Side-chain changes in a nanobody against a Bacillales DUF4279 protein

The target is a DUF4279 domain-containing protein from Bacillales: MNKDSATFFFNKDQAYIRFLIGVDDEVWPIDKFTKEIGVTPTEAYKTGDVYKRGARSLTRYATVWSIDTGDVFLRYEEEESKKIIESLIAPLKSKVDLINEYREKYNLVCIFFIHYKFFDAQTPGMRLHPSVISFANNVEAIIDVYIDNEKSLDTQSNF

The starting binder is a nanobody of 126 residues: EVQLLESGGGLVQPGGSLRLSCAASGFTFKNSILSWVRQAPGKGPEWVSGISGKKGRTYYADSVQGRFTISRDNSKNTLYLQMNSLRAEDTAVYYCARINALYFPFLGPGGAIESRGQGTLVTVSS

Computed backbone of the complex, before any changes:
């Protein structure tokens, strides 16, 4: 048996992690913030901006500055999720005071959005490491976690 | 308990007008982002119009711009959609929805539907 083939150890589980700073209905100077924080956002937009999704034109209801990981594959090990979240927030850790200055001046909300997608795998655990918890606390971030079990979608089609 | 109750749907001829209402309770109405979403038979949901909470800014899908007017009365906790110059393609069930604009991955359209009503049917037919 070829041990180098690792196919029977493949983990399809995915995570998507986003850190967002924003406020609904208002505008705040996200361009100036981007320059001062020195981090290129994955996505930034203002209330009233029009954008496309497929053929549809849609409108933004909030002014948001955010970074995200895109969809990333997870191994069933706590070190992998720690590395992903730590890499996302690393450029922001020295910038807590700047984030809080804007948050208080413009009445912004910080949100960590964590989306786990699980496929045919064991029920995984989730662990938030102290460095992530400390950063989230320091910027008064809400942590929202969403968990999807994609196996149930597959079994729905097979039943 | 959050409730959104749509009314005002019915049968109308092409070129006609209808006014939809959405009575809301169980949340702070005046700060909420509200929208109308419609679903035609056999099709997916389509965003129609939205109104922001704090500033009352209004937004419209291209397909209804100039024909539909969204408004709100914060004293009555009621959202409205005035629909003029109705066309057959406006036939759908219309839903009132409460939006959270800061929850991105679920929506794509700039916010999550936190709640919606049961809908009111609008039929535009000769």
């Amino acid at each position: 048996m070829n041990k180098d083939s690792a196919t029977f150890f493949f983990n399809k589980d995915q995570a998507y992690i986003r850190f967002l700073i924003g406020v609904d209905d208002e505008v705040w100077p996200i361009d100036k913030f981007t320059k001062e924080i020195g981090v290129t956002p994955t996505e930034a937009y203002k209330t009233g901006d029009v954008y496309k999704r497929g053929a549809r034109s849609l409108t933004r209801y909030a002014t948001v500055w955010s970074i995200d990981t895109g969809d990333v594959f997870l191994r069933y090990e706590e070190e992998e999720s720690k590395k992903i979240i730590e890499s996302l927030i690393a450029p922001l850790k020295s910038k807590v005071d700047l984030i809080n200055e804007y948050r208080e001046k413009y009445n912004l909300v910080c949100i960590f959005f964590i989306h786990y997608k699980f496929f045919d795998a064991q029920t995984p655990g989730m662990r938030l490491h102290p460095s992530v918890i400390s950063f989230a606390n320091n910027v008064e971030a809400i942590i929202d976690v969403y968990i999807d079990n994609e196996k149930s979608l597959d079994t729905q089609s097979n039943f | 308990e959050v409730q959104l109750l749509e009314s005002g749907g019915g049968l109308v001829q092409p070129g006609g007008s209808l006014r939809l209402s959405c009575a809301a309770s169980g949340f702070t109405f005046k700060n909420s982002i509200l929208s109308w979403v419609r679903q035609a038979p056999g099709k997916g949901p389509e965003w129609v119009s939205g109104i922001s909470g704090k500033k009352g800014r209004t937004y419209y899908a291209d397909s209804v711009q100039g024909r539909f007017t969204i408004s709100r009365d914060n004293s009555k906790n009621t959202l409205y959609l005035q629909m003029n110059s109705l066309r057959a393609e406006d036939t759908a069930v219309y839903y009132c929805a409460r939006i959270n604009a800061l929850y991105f991955p679920f929506l794509g359209p700039g916010g999550a539907i936190e709640s919606r009503g049961q809908g009111t049917l609008v039929t535009v037919s000769s």

Numbering runs sequentially along each chain, not by an antibody scheme. The target site includes an acidic stretch (D24, D25, E26), a largely nonpolar strand surface (L20, G22, V109, I111, F113, Y146) and a region around Y51, R53 and Y61. The binder's CDR2 loop faces the acidic stretch, while CDR3 reaches the other two areas. All structures and binding outcomes here are computed, not measured. Each variant is made from the best design so far, called the parent sequence.

How do I33Q, G56T, F106I and G108R together affect the binder? In the parent sequence, I33 rests on target D24 and Y61, G56 grazes target D25, F106 meets target Y146, and the G108 backbone hydrogen-bonds to target Y51 and R53.

Result: The variant is predicted to underperform. No reliable pose emerges, so its contacts are unknown. An arginine beside target R53 may be repelled, but any of the changes could be responsible.

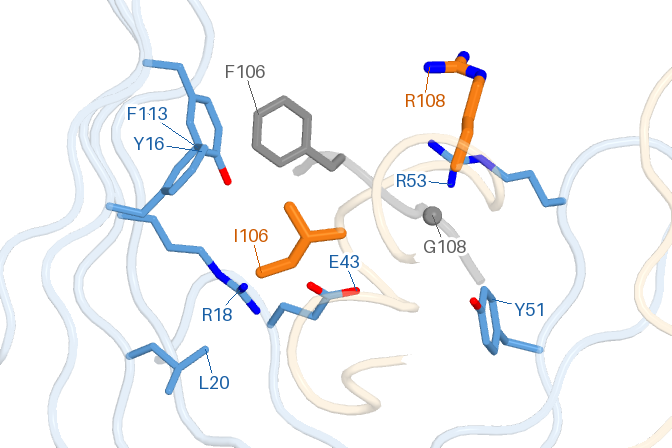
G108R and F106I, laid onto the parent's pose near target Y51, R53 and F113, with old side chains gray, new ones orange and target residues blue. Only one of the repeated predictions is pictured each time, with dashes for its possible hydrogen bonds; the discussion ignores those that don't recur across predictions.

Does G50T make a better, worse or equivalent binder? G50, in CDR2, only brushes target Y61.

Result: A better binder is predicted, and G50T is carried forward. The threonine lies against target Y61 and hydrogen-bonds to it, which may outweigh binder W47 losing its own bond to that tyrosine and its contact with target L58.

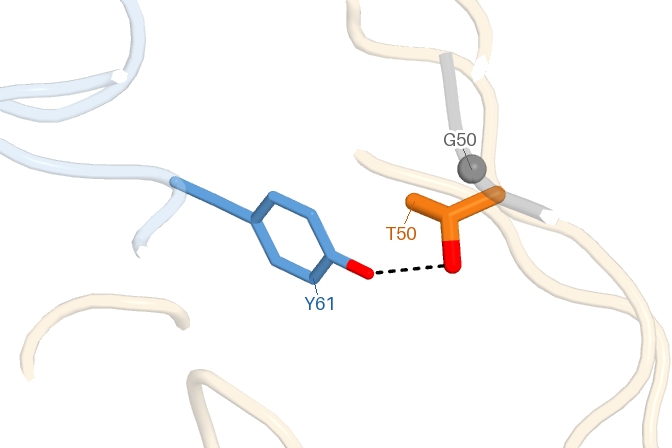
G50T beside target Y61.

If built, would a variant with I99V, L102V, F104P and I113Q beat the parent sequence? Within CDR3, I99 grazes target Y61, L102 covers target G22 and V23, F104 meets target Y16 and F113, and I113 has no lasting contact.

Result: Probably not; it is predicted to fall far short. The binder cannot be placed with confidence. A shorter side chain at 102 and a proline at 104 could cost nonpolar contact and bend the loop, though neither is tested alone.

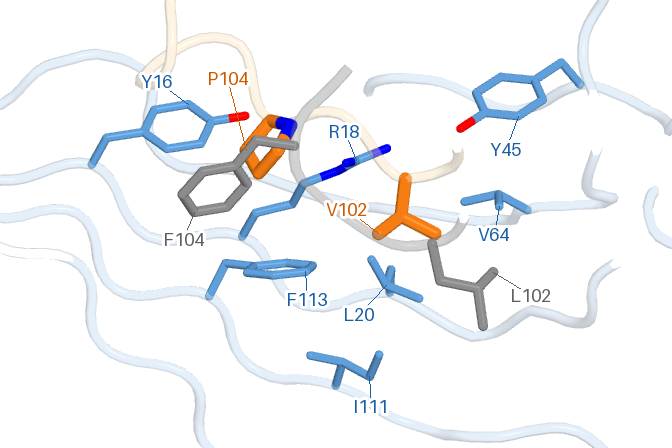
L102V and F104P near target Y16, L20, I111 and F113.

Could I33A, I99S, F104I and P105D give a tighter hold? I33, in CDR1, contacts target D24 and Y61, and F104 contacts target Y16 and F113. I99 just reaches target Y61, as P105 does target R53 and R60.

Result: Yes, the modelled hold is tighter, and all four changes are kept. The pose shifts, leaving A33 and S99 without steady contacts and placing I104 on target Y61. D105 settles against target Y45, R60 and Y61, hydrogen-bonding to the backbone of target Y61 and A62 and, through its own backbone, to target R53. Aspartate readily accepts bonds from backbone amides and may anchor the loop, but the credit belongs to the whole set. Binder T50 loses its hydrogen bond to target Y61.

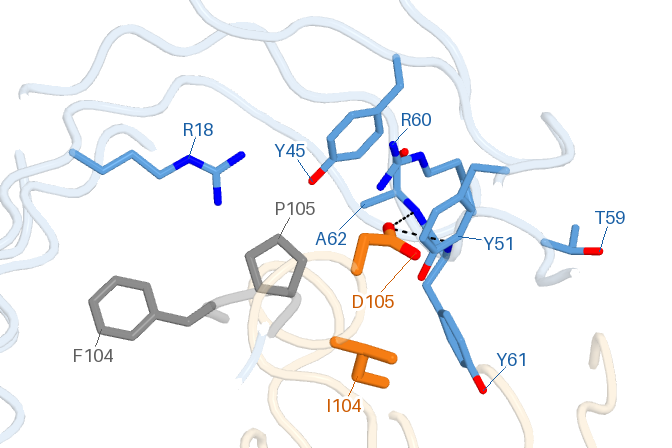
P105D and F104I among target Y45, R60, Y61 and A62.

In which direction, if any, does I104V move binding? Binder I104 leans on target Y61.

Result: Sharply downward, by prediction. V104 still touches target Y61, and binder A101 now does too, so the contacts do not explain why removing a methyl group costs so much.

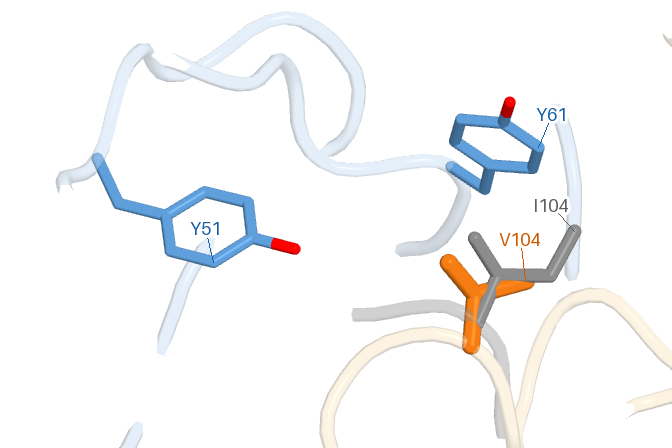
I104V near target Y51 and Y61.

Is the T50G variant a stronger binder than the parent sequence? Binder T50 sits against target Y61.

Result: Yes, it is predicted to be stronger, and the glycine is kept, although it hardly reaches target Y61. Threonine may have been useful only while it made its hydrogen bond, merely crowding the tyrosine after the pose shifted. An earlier gain is worth retesting when its surroundings change.

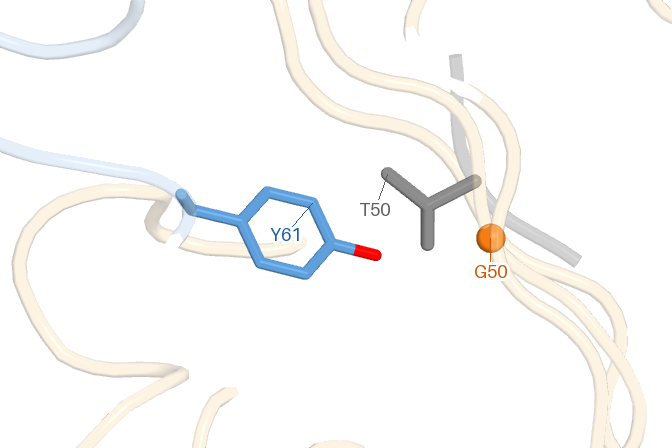
T50G beside target Y61.

How does Y59N compare with the parent sequence? Binder Y59, in CDR2, lies across target T59 and Y61.

Result: It is expected to underperform. N59 keeps both contacts, reaches target L58, and hydrogen-bonds to target Y61 and the T59 backbone. However, binder K54 loses its salt bridge to target D24, and binder D105 its backbone bond to target R60. The new bonds apparently do not repay these losses and that of the aromatic ring.

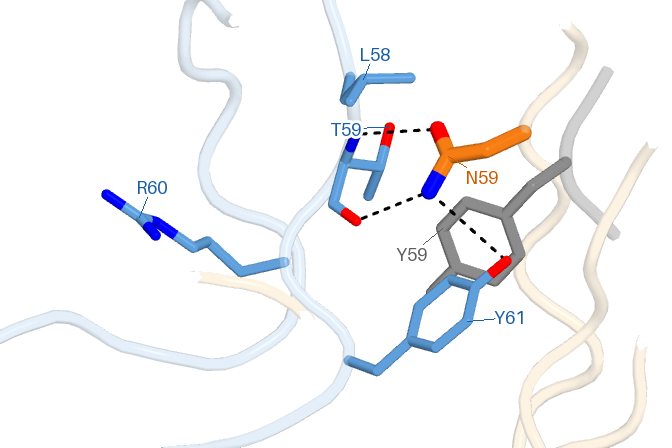
Y59N with target L58, T59, R60 and Y61.

Is E114L better, worse or equivalent? E114, near the end of CDR3, has no persistent target contact.

Result: A far worse binder is predicted. L114 also stays off the target, while binder R57 loses its salt bridge to target D25. An indirect effect on loop shape is possible, but local contacts offer no explanation.

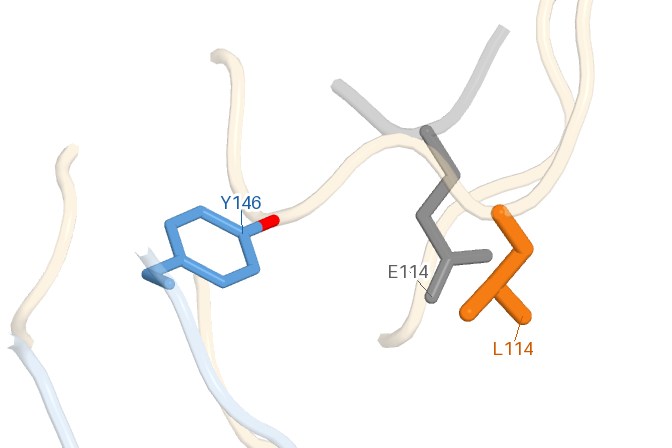
E114L with target Y146.

Would a K54Y variant outdo the parent sequence? K54, in CDR2, forms salt bridges with target D24 and E26 and a backbone hydrogen bond with target D25.

Result: Probably not; predicted binding falls far short, and no dependable pose is found. Tyrosine cannot supply the positive charge that this acidic stretch seems to favor.

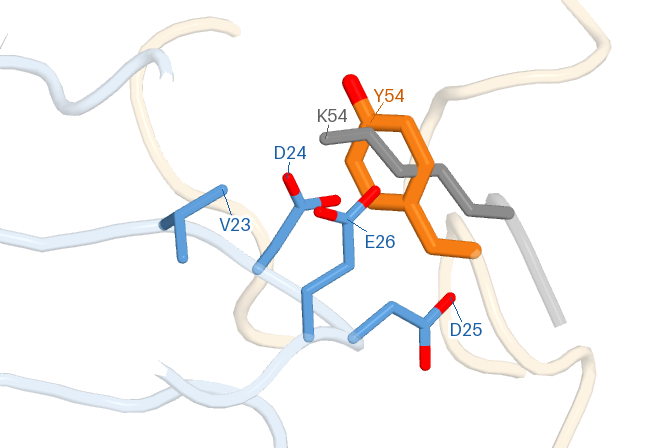
K54Y, laid onto the parent's pose near target D24, D25 and E26.

Could S52K, I104L, F106Q and L107Q tighten the hold? S52 hydrogen-bonds to target D25 and, like I104, touches target Y61. F106 covers target R18 and F113, while L107 meets target F113 and bonds through its backbone to target R53.

Result: No, the computed hold is much looser. In a shifted pose, K52 pairs with target D24, but binder K54 loses that salt bridge. L104 has no steady partner, and both glutamines only skim the target. Exchanging nonpolar side chains for polar ones beside target F113 plausibly contributes.

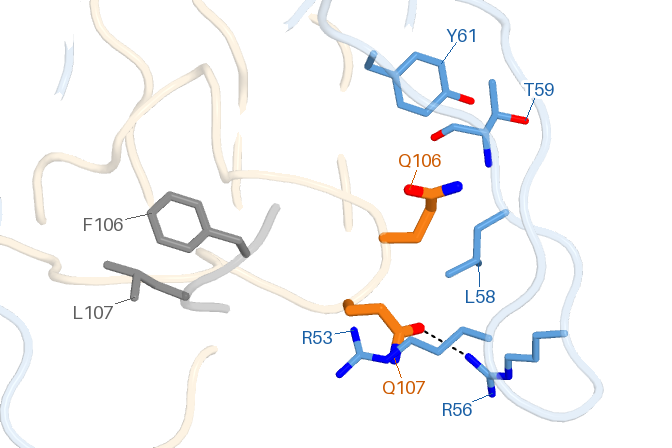
F106Q and L107Q near target R53, L58 and Y61, with the parent binder laid onto the new pose.

Which way does A33D move binding? In the current parent sequence, A33 touches target Y61.

Result: Downward; modelled binding deteriorates. D33 lies close to target D24, and the two negative charges probably repel.

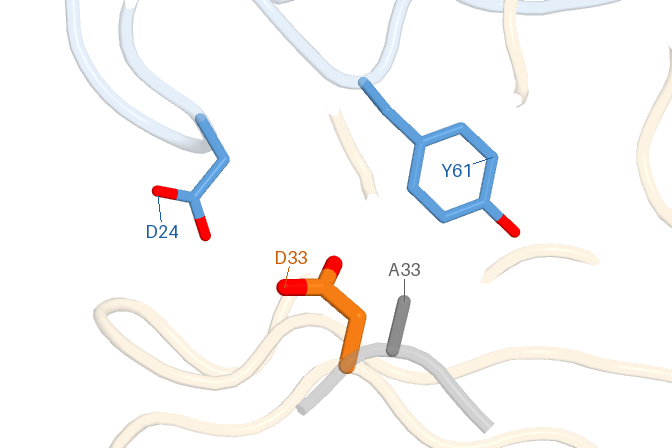
A33D with target D24 and Y61.

Do G50S, S52R, L102Q and G108E make a stronger binder? G50 brushes target Y61, S52 bonds to target D25 and touches target Y61, L102 fits against target G22, V23 and V109, and G108 grazes target R53.

Result: No, it is predicted to be much weaker, with no trustworthy pose. Glutamine seems poorly suited to the leucine's nonpolar patch, but its effect cannot be separated from the others.

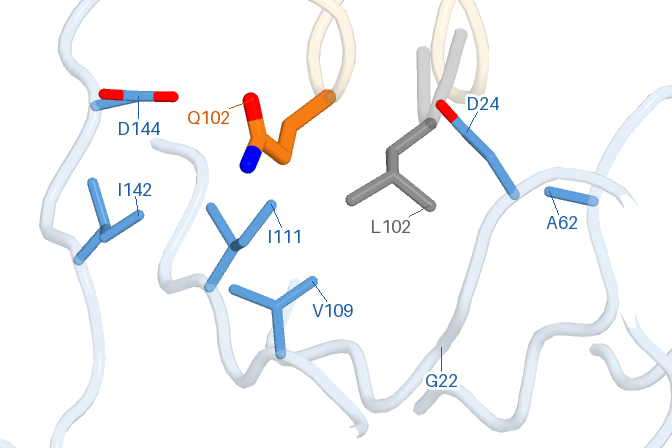
L102Q near target G22, D24, V109 and I111.

What does F106Y do for the binder? F106, in CDR3, rests on target R18 and F113.

Result: It is predicted to underperform the parent sequence. Y106 contacts target Y16, F113 and H115, with a hydrogen bond to H115 and a backbone bond to target R53. Next door, binder D105 loses its bonds to target R60 and A62 and its packing against target Y61. Accommodating the hydroxyl may pull that neighbor out of place.

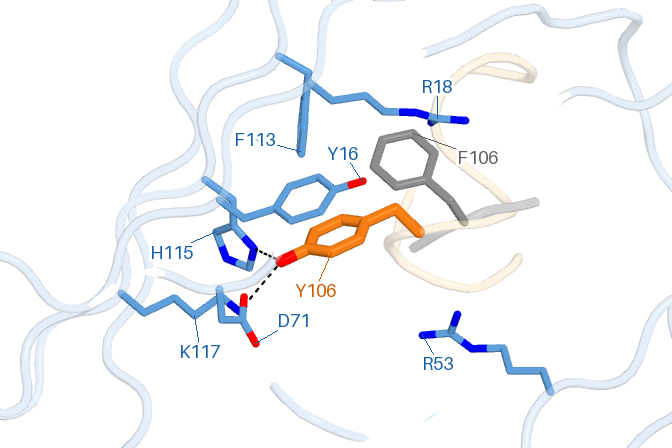
F106Y among target Y16, R18, F113 and H115.

Does G110L leave the binder better, worse or the same? G110, in CDR3, makes no steady contact with the target.

Result: Better, by prediction, and G110L joins the parent sequence. L110 has no steady contact either, though binder L102 gains one with target D24. Replacing a flexible glycine may steady the loop, but the contacts alone do not establish why it helps.

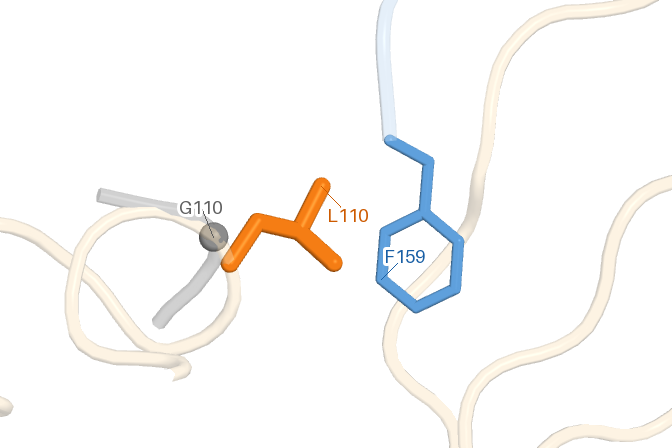
G110L with target F159.

If made, would the Y103G, F106Y, P109S and G111P variant beat the parent sequence? Y103 lies on target I111, F113, D144 and Y146 and hydrogen-bonds to D144. F106 contacts target R18, F113 and R53, P109 touches target L58, and G111 has no regular partner.

Result: Probably not; it is expected to fall far behind. The pose moves, G103 scarcely reaches the target, and S109 loses contact. Y106 bonds to target H115 and P111 meets target F159, but binder K54 and K55 lose their salt bridges. Removing the broadly engaged ring at 103 is a likely contributor.

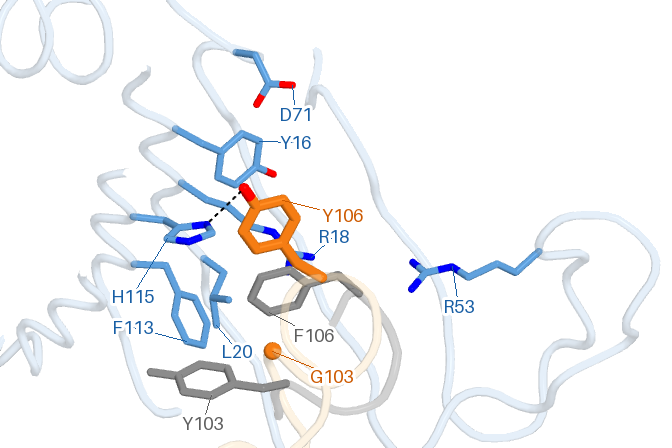
F106Y and Y103G near target Y16, R18, F113 and H115.

Might G53K, R57N, Y59I and L102W grip more tightly? G53 grazes target D25, while R57 forms a salt bridge with it, bonds to its backbone and touches target T47. Y59 covers target T59 and Y61, and L102 meets target G22, V23, D24 and V109.

Result: No, the predicted grip is far looser. W102 spreads further, onto target L20, A62, V64 and I111, and I59 retains the tyrosine's partners. Yet N57 hardly reaches target D25, and K53 gains a salt bridge to target D24 as binder K54 loses its own. Wider nonpolar contact may not offset a disrupted charge network.

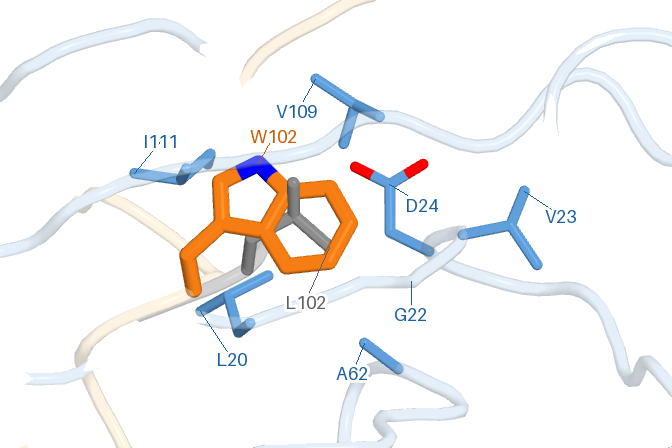
L102W among target L20, G22, V23, V109 and I111.

Where do K54Y, Y103F, F106W and P109W take binding? K54 pairs with target D24 and bonds to target D25, and Y103 bonds to target D144 on the strand surface. F106 lies against target R18 and F113, and P109 against target L58.

Result: Steeply downward in the computation, with no reliable pose. K54Y was damaging alone in an earlier parent and could account for this, so little can be inferred about the other changes.

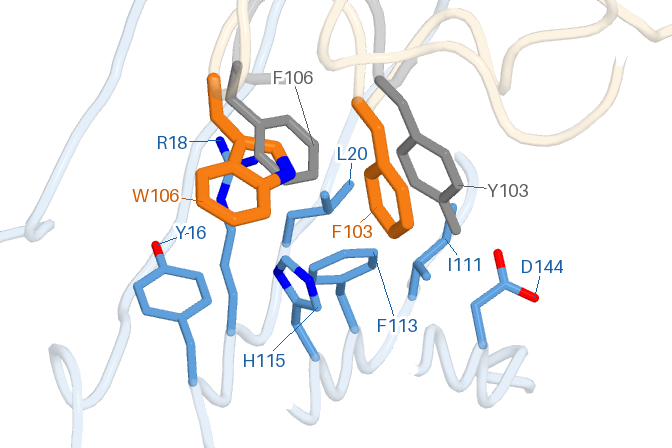
Y103F and F106W near target R18, I111, F113 and D144.

With L110 in place, is F106Y a stronger binder than the parent sequence? F106 touches target R18 and F113, and its backbone bonds to target R53.

Result: No, it is predicted to be weaker. Y106 hydrogen-bonds to target H115 and K117, but binder D105 again loses its backbone bond to target R60, and binder K55 its salt bridge to target E26. In both backgrounds, the hydroxyl's bonds seem to come at the expense of existing ones.

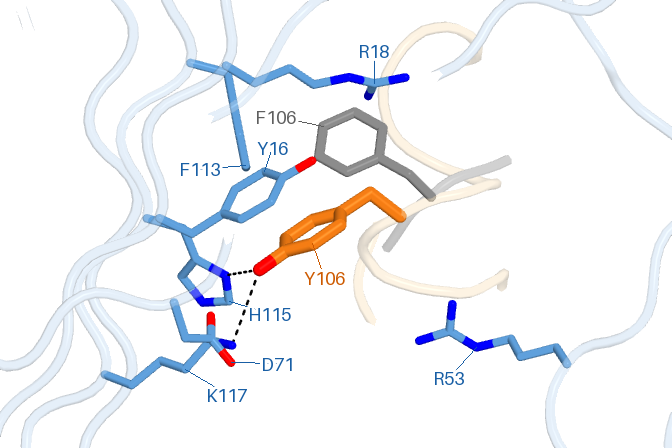
F106Y with target Y16, F113, H115 and K117.

The best design overall carries I33A, I99S, F104I, P105D and G110L, and is predicted to bind far better than the start, with a confidently modelled interface: EVQLLESGGGLVQPGGSLRLSCAASGFTFKNSALSWVRQAPGKGPEWVSGISGKKGRTYYADSVQGRFTISRDNSKNTLYLQMNSLRAEDTAVYYCARSNALYIDFLGPLGAIESRGQGTLVTVSS

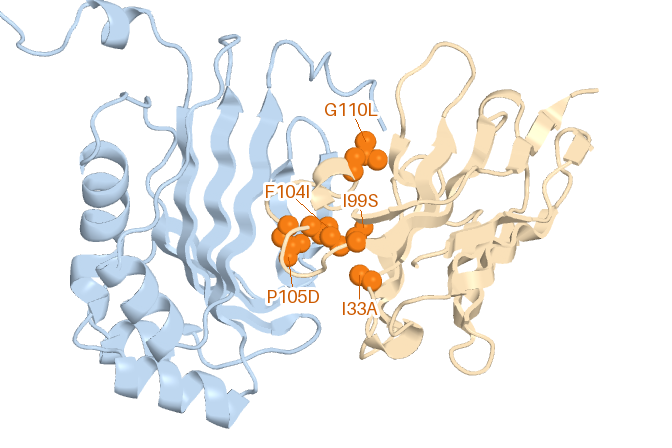
The final complex, with the target pale blue, the binder pale orange and side chains that differ from the start as orange spheres.

At the target's acidic stretch, the predictions favor a positive, hydrogen-bonding CDR2: binder K54 against target D24, K55 against target E26, and S52 and R57 against target D25. On the strand surface, they favor largely nonpolar CDR3 side chains, with leucine at 102 and 107, phenylalanine at 106, and a tyrosine at 103 that also bonds to target D144. Around target Y61, they favor binder Y59, I104 and a backbone-binding D105, with small residues at 33 and 50. Leucine is preferred to glycine at binder position 110, apparently indirectly. Binder V37, P45, Y95, I113 and R116 surround target F159, though that contact is not tested separately.

The predictions disfavor an acid at binder position 33, losing the lysine at 54, asparagine at 59, valine at 104, tyrosine at 106 and leucine at 114. They also argue against adding hydrogen bonds or bulk where doing so disturbs the CDR2 salt bridges or the bonds made by binder D105.